The starting design was an 82-residue minibinder that lay against a largely helical surface of a VapC9 PIN-like domain-containing protein from Nanoarchaeota. None of the binders described here was made or assayed; all structures and effects on binding are predictions.

Target sequence: MQYKILIDSNVFFIPFYYNYDIIEELKLFLNRKDINYVGLYTLRKNIIEIEDKLKSTRSEKSKKLYKLVLDYINKNNINIIETNKNNEKTDRLIVNISLSGDFIVCTQDKNLRYILRKLKVPVIFYSNKELHIIYGN

Starting design: NEAIRDFLIDLFIDLLKAGMKAAANGKDKEATKKAIAEDLKRRAKEFAKENGFDEKEILKKADELKKKILKIVDDIYVEAAQ

Predicted structure:
């Protein structure tokens, strides 16, 4: 089975909050678990959210952080999923898209994780300095 | 129909979040389930009216989803008690 790994925007901050190269570790994690995947993806909406924060913040520290996060996404060749529904809330987009095919969602949002678990969408998350996966039920 | 599918997904997300919040705040499970069922019915009627769909057909789809949601609310409350 070939998965697409859909990464929520909060995950891209992990390297800067925890000094943990989340994308490199995610690739190693997927290999160790023998999970076949075709690529790493994020939503255009996730990128827009970070860009909006960059434009609106008055903190030079926050501006540097958001720029580093965007550079990190570009550096790691994350595929961007385009949709005509960027008006919708991000968690609704993630759920809708994850149900349209063979997706694993990577997110730090506990409510979204619970919802996806009940929809039997596999979820990867960072906790206790390592990655975990839940398959649902 | 894509609009109906999107509505049902939104309903599922919103009502599960409401259940999780209610359980975290220690609210009575049966009161929570009743409130969710009432909100689901209200939202389904509004959606059907706003979009010109047959109310009975939308309520039928929402009722099937309600059964799933209410089972999950039971699970939420069990897990919150642990």
């Amino acid at each position: 089975m070939q998965y697409k790994i859909l990464i929520d925007s909060n995950v891209f901050f992990i390297p800067f909050y925890y000094n943990y190269d989340i994308i490199e570790e995610l690739k190693l994690f997927l290999n160790r678990k023998d999970i076949n995947y075709v690529g790493l993806y994020t939503l255009r909406k996730n990128i827009i959210e970070i860009e909006d924060k960059l434009k609106s913040t008055r903190s030079e520290k926050s501006k540097k952080l958001y720029k580093l996060v965007l550079d990190y996404i570009n550096k790691n060749n994350i595929n961007i999923i385009e949709t005509n529904k960027n008006n919708e809330k991000t968690d609704r987009l993630i759920v809708n898209i994850s149900l349209s095919g063979d997706f694993i969602v990577c997110t730090q949002d506990k409510n979204l994780r619970y919802i996806l678990r009940k929809l039997k969408v596999p979820v990867i998350f960072y906790s206790n300095k390592e990655l975990h996966i839940i398959y649902g039920n | 129909n894509e609009a109906i599918r999107d509505f049902l997904i939104d309903l599922f997300i919103d009502l599960l979040k409401a259940g999780m919040k209610a359980a975290a705040n220690g609210k009575d499970k049966e009161a929570t389930k009743k409130a969710i069922a009432e909100d689901l019915k209200r939202r389904a009627k509004e959606f059907a009216k706003e979009n010109g769909f047959d109310e009975k057909e939308i309520l039928k789809k929402a009722d099937e989803l309600k059964k799933k949601i209410l089972k999950i609310v039971d699970d939420i409350y069990v897990e919150a008690a642990q």

Binder helix 1 supplied most of the interface. Glu2 and Asp6 formed salt bridges with target Lys85, Asp10 and Asp14 with target Arg92, and Lys17 with target Asp91, while Arg5 hydrogen-bonded to target Asn96. Ile9, Phe12, Ile13, Leu16 and Met20 made a nonpolar stripe across a target surface that included Val95, Leu99, Tyr114, Ile115 and Leu119. From binder helix 3, Ile72 and Asp75 met target Lys118, Ile76 and Glu79 met target Tyr114, and Glu79 also reached target Arg117.

Each variant was made from the working design, the best one up to that point. All mutations were in the binder, and every residue numbered 85 or higher belongs to the target.

## Variant 1

Met20 was changed to Arg and Glu79 to Ile. Met20 had rested against target Asn111, Tyr114 and Ile115, while Glu79 had packed against and hydrogen-bonded to Tyr114 and paired with Arg117. By the model, this variant was far less likely to bind, and it was dropped. No reliable placement on the target emerged. Losing the polar contacts of Glu79 is a plausible cause, although the mutations were not separated.

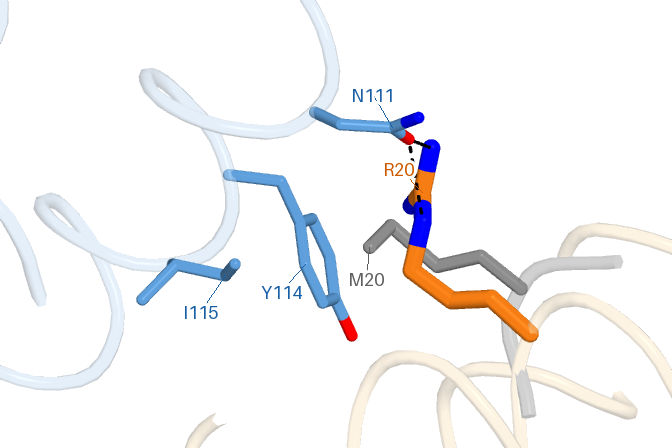
Met20 to Arg, with the old side chain in gray, the new one in orange, and target Asn111, Tyr114 and Ile115 in blue. The close-ups each come from a single predicted structure, whose polar contacts are dashed; only those that persist from model to model count as bonds in the text.

## Variant 2

Leu16 to Val was combined with Met20 to Arg. Leu16 had touched target Ile115, and Met20 had touched Asn111, Tyr114 and Ile115. The model found the pair more likely to bind, and it became the working design. Val16 contacted both Tyr114 and Ile115, and Arg20 lay against Tyr114 and hydrogen-bonded to Asn111. Binder Ile13 also gained contact with Asp91, and Lys17 with Asn111. Arginine may suit this site because its long chain can cover an aromatic ring while its tip donates a hydrogen bond. Its presence here also pointed toward Glu79 to Ile as the liability in variant 1.

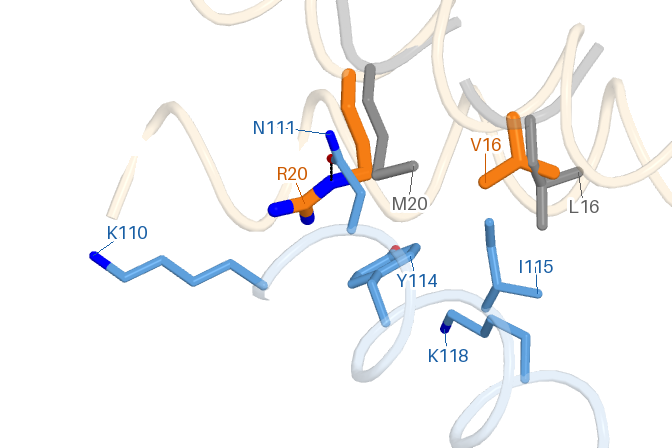
Met20 to Arg and Leu16 to Val, with target Lys110, Asn111, Tyr114, Ile115 and Lys118.

## Variant 3

The mutations were Phe7 to Ser and Ile13 to Met. Phe7 had no consistent target partner, whereas Ile13 sat among Asp91, Arg92, Val95 and Ile115. Binding was predicted to be about as likely as before, and the working design stood. Met13 kept the same neighbors and Ser7 grazed Arg92, while binder Asp6 lost its hydrogen bond to Asn96 and Ile9 lost contact with Val95 and Asn96. Position 13 apparently accepted another nonpolar side chain.

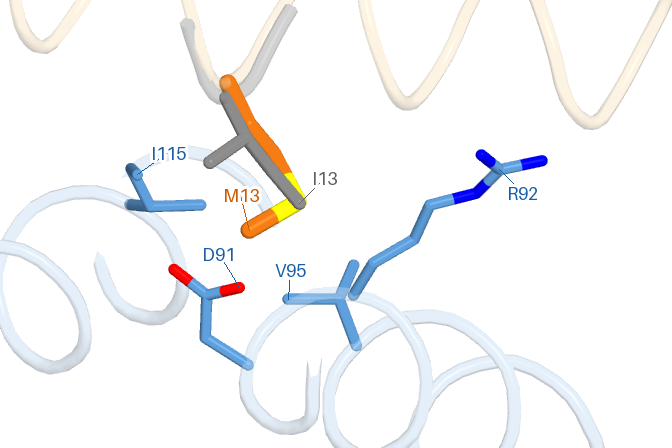
Ile13 to Met, with target Asp91, Arg92, Val95 and Ile115.

## Variant 4

The same positions were changed differently: Phe7, which lacked a stable contact, to Gln, and Ile13, which touched target Asp91, Arg92, Val95 and Ile115, to Lys. The result was much less likely to bind in the model and was discarded. Its bound position was uncertain. Since replacing Phe7 had been tolerated in variant 3, the likelier cause was a charge placed against the nonpolar Val95 and Ile115, close to the positive Arg92.

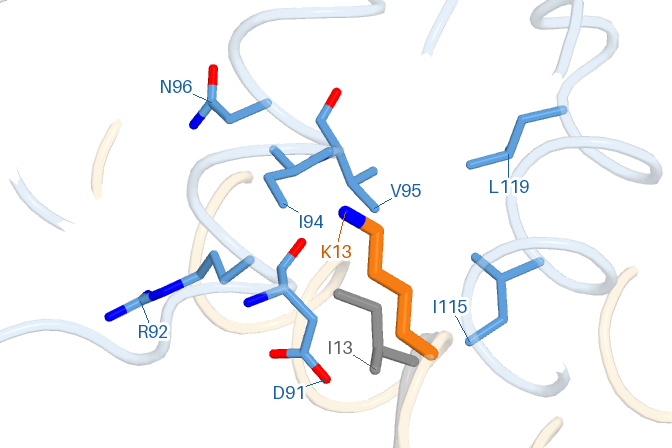
Ile13 to Lys, laid onto the earlier design's pose, with target residues including Asp91, Arg92, Val95 and Ile115.

## Variant 5

Arg20, which hydrogen-bonded to target Asn111 and lay against Tyr114, was changed to Pro. Predicted binding became far less likely, so Arg20 stayed. The model could not settle on a bound arrangement. Proline has neither the reach nor the hydrogen-bond donors of arginine, and it may also have distorted helix 1.

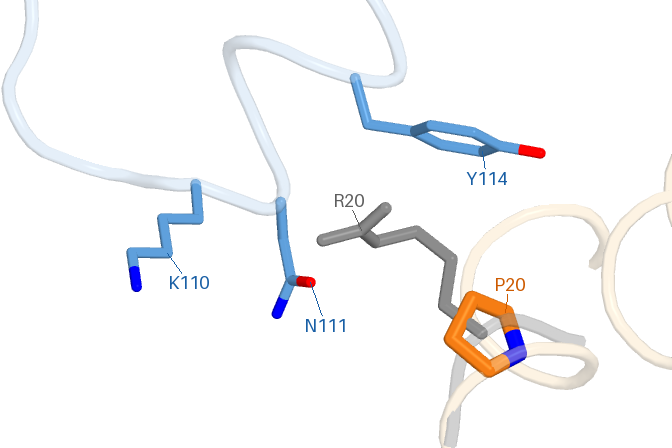
Arg20 to Pro, with target Lys110, Asn111 and Tyr114.

## Variant 6

Val16 to Leu was paired with Arg20 to Leu. Val16 had contacted target Tyr114 and Ile115, and Arg20 had engaged Asn111 and Tyr114. The model judged this variant far less likely to bind, and neither mutation was kept. Leu16 touched Ile115 and Lys118, while Leu20 met Asn111 and Tyr114 without a hydrogen bond. Binder Asp14 gained a salt bridge to Arg92, but Ile9, Ile13 and Lys17 lost contact with Val95, Asp91 and Asn111, respectively. The missing hydrogen bond, the added bulk at position 16, or both may have spoiled the fit.

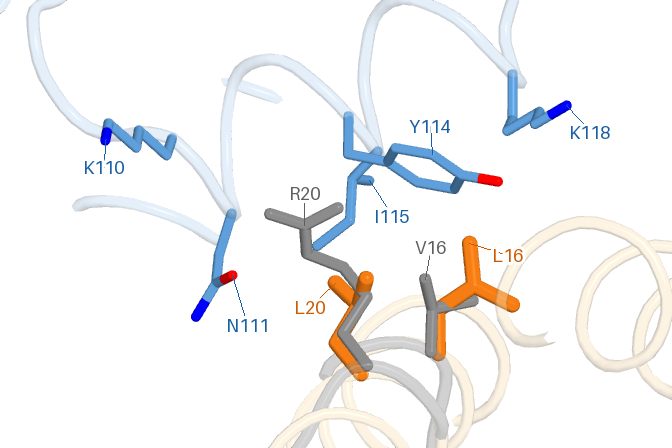
Arg20 to Leu and Val16 to Leu, with target Lys110, Asn111, Tyr114, Ile115 and Lys118.

## Variant 7

Arg20, the partner of target Asn111 and Tyr114, was returned to Met, and Val78, which had no regular target contact, was changed to Ala. This design was less likely to bind, by the model, and was set aside. Met20 packed against Asn111, Tyr114 and Ile115, and Ala78 gained no partner. The contacts of binder Ile13 with Asp91 and Lys17 with Asn111 disappeared. Loss of the arginine's hydrogen bond is the simplest explanation, though an effect of Ala78 cannot be excluded.

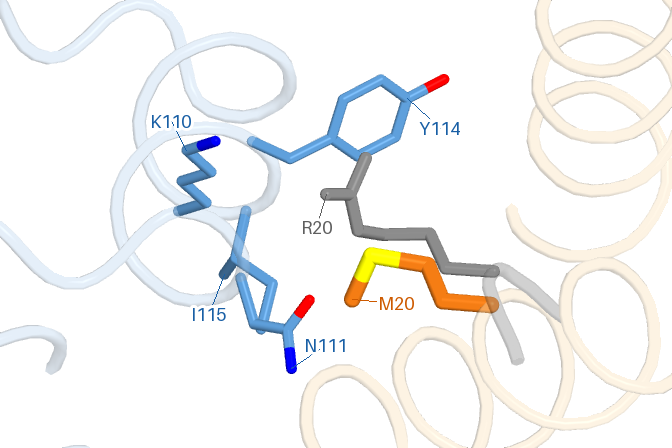
Arg20 to Met, with target Lys110, Asn111, Tyr114 and Ile115.

## Variant 8

Asn1, in a loop at the binder's amino terminus and without a lasting target contact, was changed to Ser. The modelled likelihood of binding was essentially unchanged, and Asn1 was retained. Ser1 did not engage the target either, which probably explains the indifference.

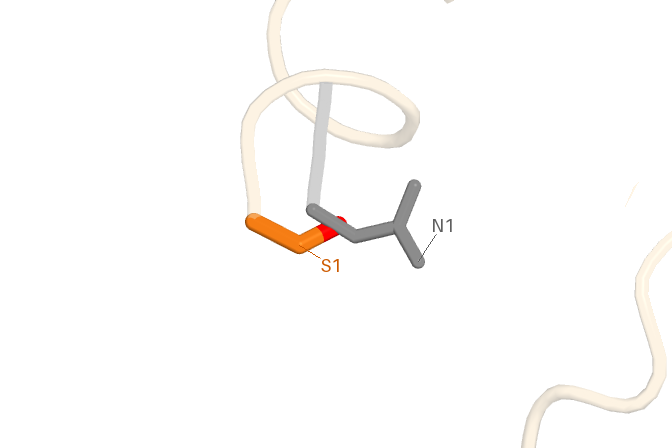
Asn1 to Ser, with no target residue near enough to be drawn.

## Variant 9

Glu2 to Ile and Asp10 to Pro replaced residues that formed salt bridges with target Lys85 and Arg92, respectively. The model rated the variant about equally likely to bind, and it was not adopted. Ile2 had no stable partner, and Pro10 kept only the packing against Arg92. Binder Asp14 now paired with Arg92, and Arg5 hydrogen-bonded to the backbone of Asn96. These gains may have offset the lost salt bridges, though the contacts do not explain why the helix tolerated proline.

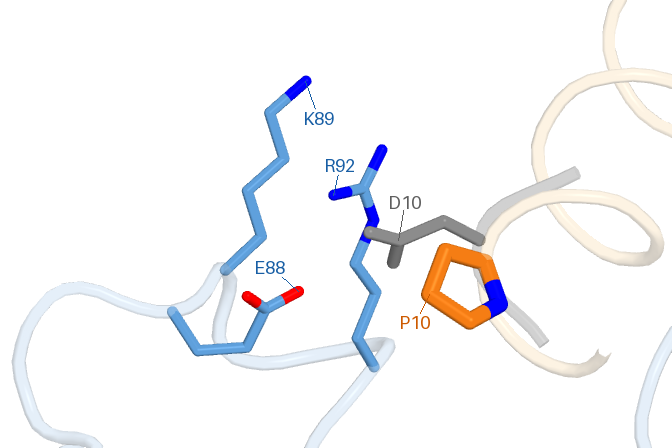
Asp10 to Pro, with target Glu88, Lys89 and Arg92.

## Variant 10

Lys17 was changed to Val and Arg20 to Gln. Lys17 had paired with target Asp91 and touched Asn111 and Ile115, while Arg20 had engaged Asn111 and Tyr114. Binding was computed to be much less likely, and the variant was rejected. Val17 made no consistent contact, and Gln20 only brushed Asn111 and Tyr114. Binder Ile13 lost Asp91 and Ile115, and Asp10 lost its packing against Arg92, although Ile9 gained Leu99 and Asp14 paired with Arg92. Together, the shorter side chains probably left this part of helix 1 poorly anchored.

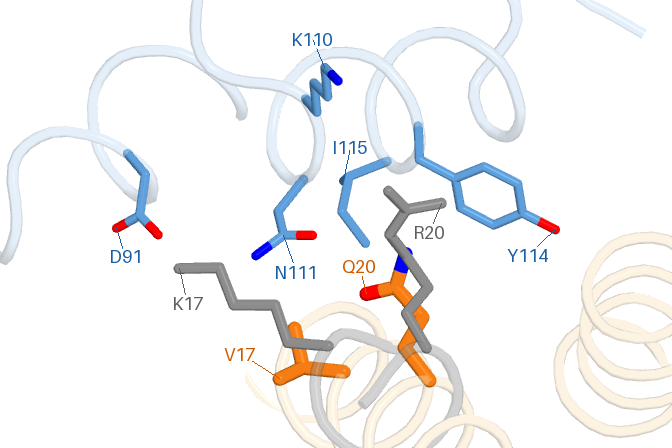
Arg20 to Gln and Lys17 to Val, with target Asp91, Lys110, Asn111, Tyr114 and Ile115.

## Variant 11

This variant carried Ile13 to Asn and Glu79 to His. Ile13 had sat against target Asp91, Arg92, Val95 and Ile115, and Glu79 had held Tyr114 and Arg117. By the model it was far less likely to bind, and it went no further. No dependable complex was obtained. A polar amide in the nonpolar stripe and the loss of the charge facing Arg117 could each have been responsible.

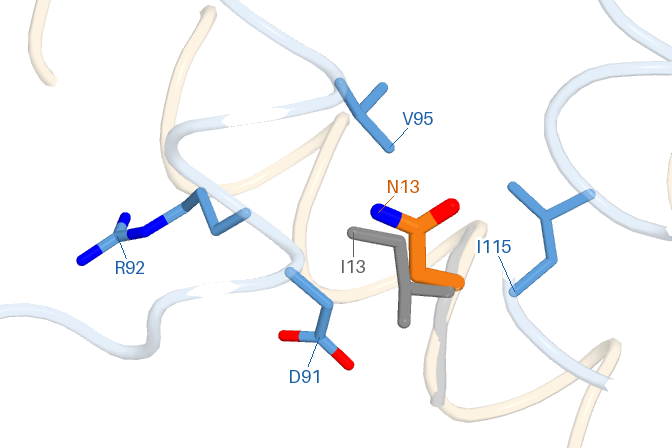
Ile13 to Asn, laid onto the earlier design's pose, with target Asp91, Arg92, Val95 and Ile115.

## Variant 12

Lys17, which formed a salt bridge with target Asp91 and touched Asn111 and Ile115, was changed to Leu. The model found binding about as likely as for the working design, which was kept. Leu17 preserved the packing against Asn111 and Ile115. Binder Arg5 gained a hydrogen bond to the Asn96 backbone, Ile9 reached Leu99 and Asp14 paired with Arg92, while Asp10 and Ile13 lost packing against Arg92 and Asp91, respectively. Reach may therefore matter more than charge at position 17, consistent with the shorter valine in variant 10.

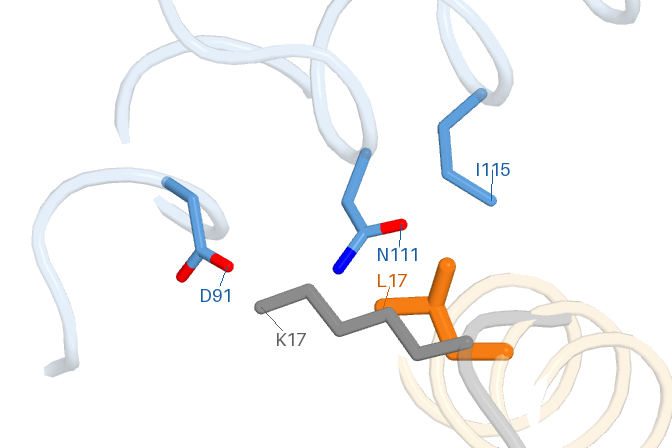
Lys17 to Leu, with target Asp91, Asn111 and Ile115.

## Variant 13

Ile76, a helix 3 residue resting against target Tyr114, was changed to Lys. This single mutation made predicted binding far less likely and was not retained. The binder could no longer be placed with confidence. The tyrosine ring probably needs a nonpolar partner here, and a positive charge may also be unwelcome on a target face bearing Arg117 and Lys118.

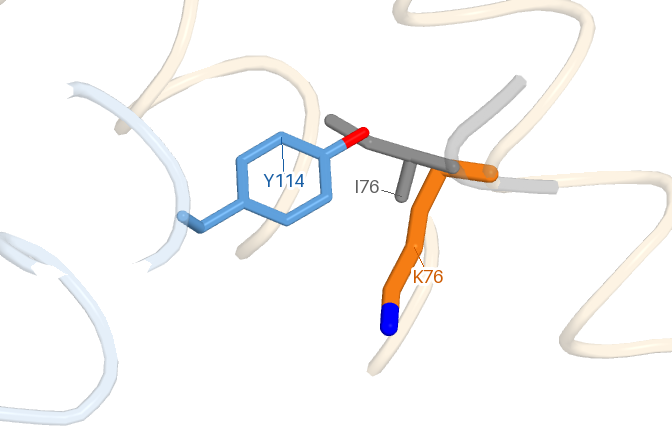
Ile76 to Lys, with target Tyr114.

## Variant 14

Asp6 to Ala accompanied Arg20 to Met. Asp6 had paired with target Lys85 and hydrogen-bonded to Asn96, close to the like-charged Glu88, and Arg20 had engaged Asn111 and Tyr114. The model considered the variant less likely to bind, and it was dropped. Ala6 scarcely reached Asn96, and Met20 packed against Asn111, Tyr114 and Ile115. Binder Asp14 paired with Arg92, but Glu2 lost Lys85, Ile13 lost Asp91 and Val16 lost Ile115. The resemblance to variant 7 suggested a preference for arginine over methionine, although Ala6 may have contributed.

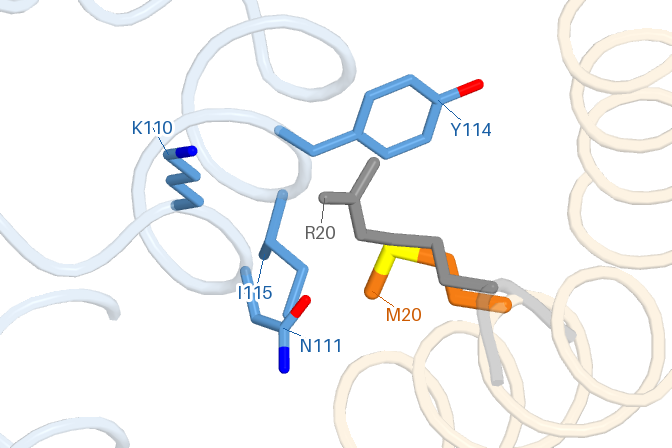
Arg20 to Met, with target Lys110, Asn111, Tyr114 and Ile115.

## Variant 15

Ile13, lying among target Asp91, Arg92, Val95 and Ile115, was changed to Val. The variant was more likely to bind, by the model, and became the working design. Val13 touched only Arg92 and Ile115, but binder Glu2 gained packing against Lys85, Arg5 hydrogen-bonded to the Asn96 backbone, and Asp14 paired with Arg92. A smaller, still nonpolar side chain may have let helix 1 seat better. The Arg5 and Asp14 contacts had also appeared without benefit in variants 9 and 12, so they are an incomplete explanation.

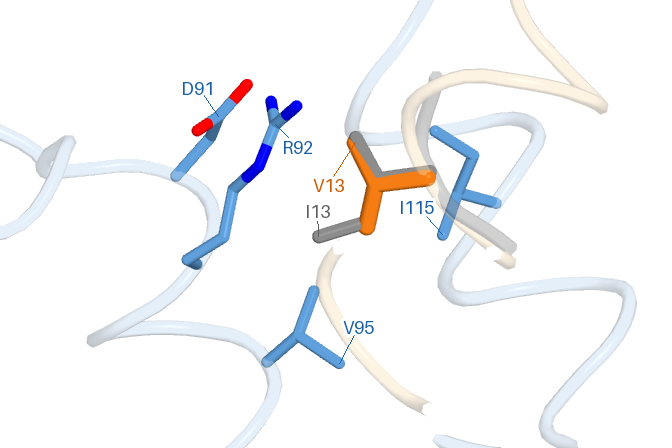
Ile13 to Val, with target Asp91, Arg92, Val95 and Ile115.

## Variant 16

Lys68 in helix 3, which only skimmed target Lys118 and Leu119, was changed to Met. The predicted chance of binding hardly moved, and Lys68 remained. Met68 made the same marginal contacts, suggesting that the position was too peripheral for its charge to matter much.

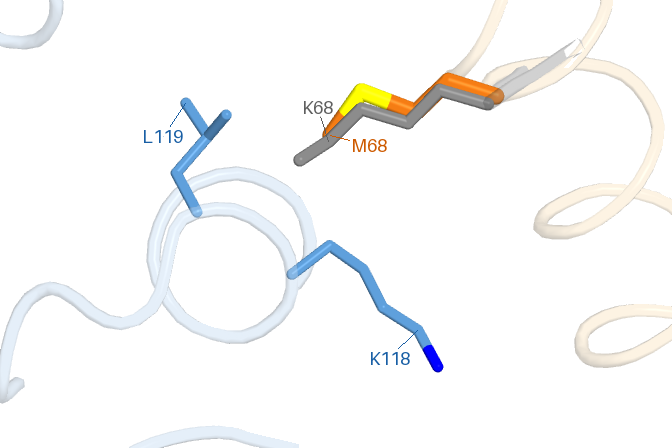
Lys68 to Met, with target Lys118 and Leu119.

## Variant 17

Ile9 to Val was combined with Asp75 to Glu. Ile9 had touched target Arg92, Val95 and Asn96, and Asp75 had formed a salt bridge with Lys118. In the model, the variant was about as likely to bind as the working design and did not replace it. Both new residues kept the old contacts, presumably because each conserved the chemistry of its position.

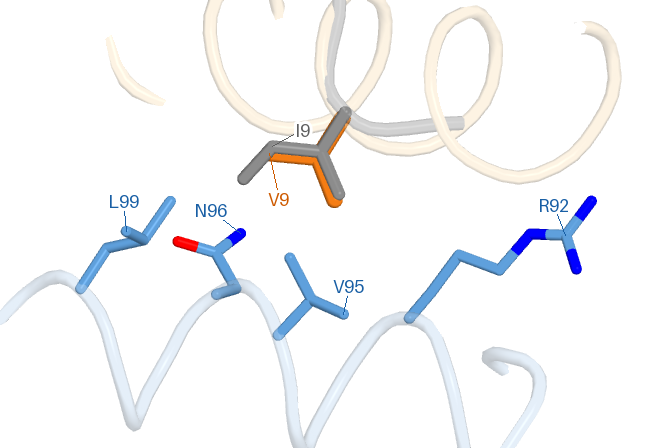
Ile9 to Val, with target Arg92, Val95, Asn96 and Leu99.

## Variant 18

Asp75, the salt-bridge partner of target Lys118, was changed to Glu on its own. Modelled binding was about equally likely, and Asp75 was kept. Glu75 still paired with Lys118, whose flexible side chain could probably accommodate either length of acid.

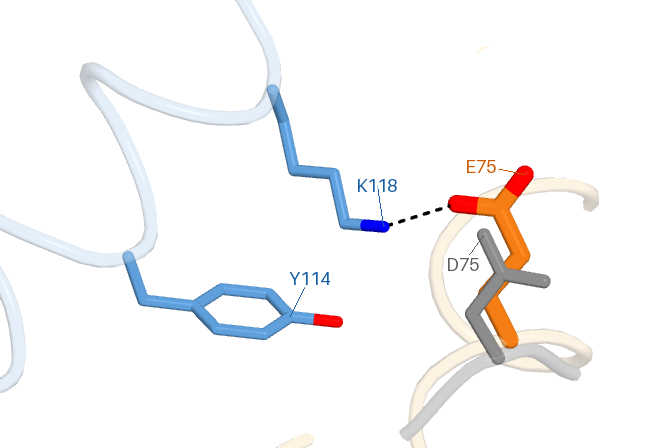
Asp75 to Glu, with target Tyr114 and Lys118.

## The final design and what the target favors

The best design was variant 15, which carried Ile13 to Val together with Leu16 to Val and Met20 to Arg. By the model, it was far more likely to bind than the starting design, and its interface was predicted with confidence.

Final design: NEAIRDFLIDLFVDLVKAGRKAAANGKDKEATKKAIAEDLKRRAKEFAKENGFDEKEILKKADELKKKILKIVDDIYVEAAQ

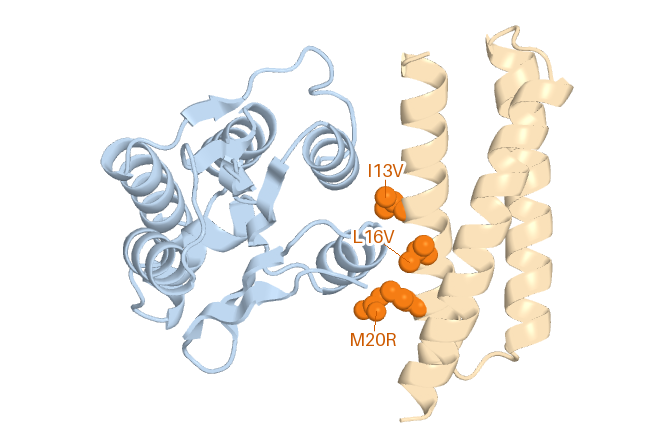
The final complex, with the target in pale blue, the binder in pale orange, and side chains that differ from the start as orange spheres.

The predictions favored a nonpolar stripe on binder helix 1, formed by Ile9, Phe12, Val13 and Val16 over target Val95, Tyr114, Ile115 and Leu119. Valine was preferred to isoleucine at position 13, and either appeared acceptable at position 9. Valine at position 16 entered together with arginine at position 20, so its own contribution is unknown. Designs with arginine at position 20, hydrogen-bonding to target Asn111 while covering Tyr114, fared best. Position 17 accepted lysine or leucine, both long enough to reach Asn111 and Ile115.

On helix 3, the predictions favored nonpolar Ile76 against target Tyr114, next to Ile72 against Lys118, and allowed either acid at position 75. Glu79, which engaged Tyr114 and Arg117, appeared worth keeping, although it was never changed alone. Acidic residues at binder positions 2, 6, 10 and 14 complemented target Lys85 and Arg92 with some apparent redundancy, while Arg5 hydrogen-bonded to Asn96.

The predictions argued most directly against lysine at position 76 and proline at position 20. Paired mutations also suggested avoiding a polar or charged residue at position 13, removal of the acid at position 79, and side chains at positions 17 and 20 that give up their hold on target Asn111.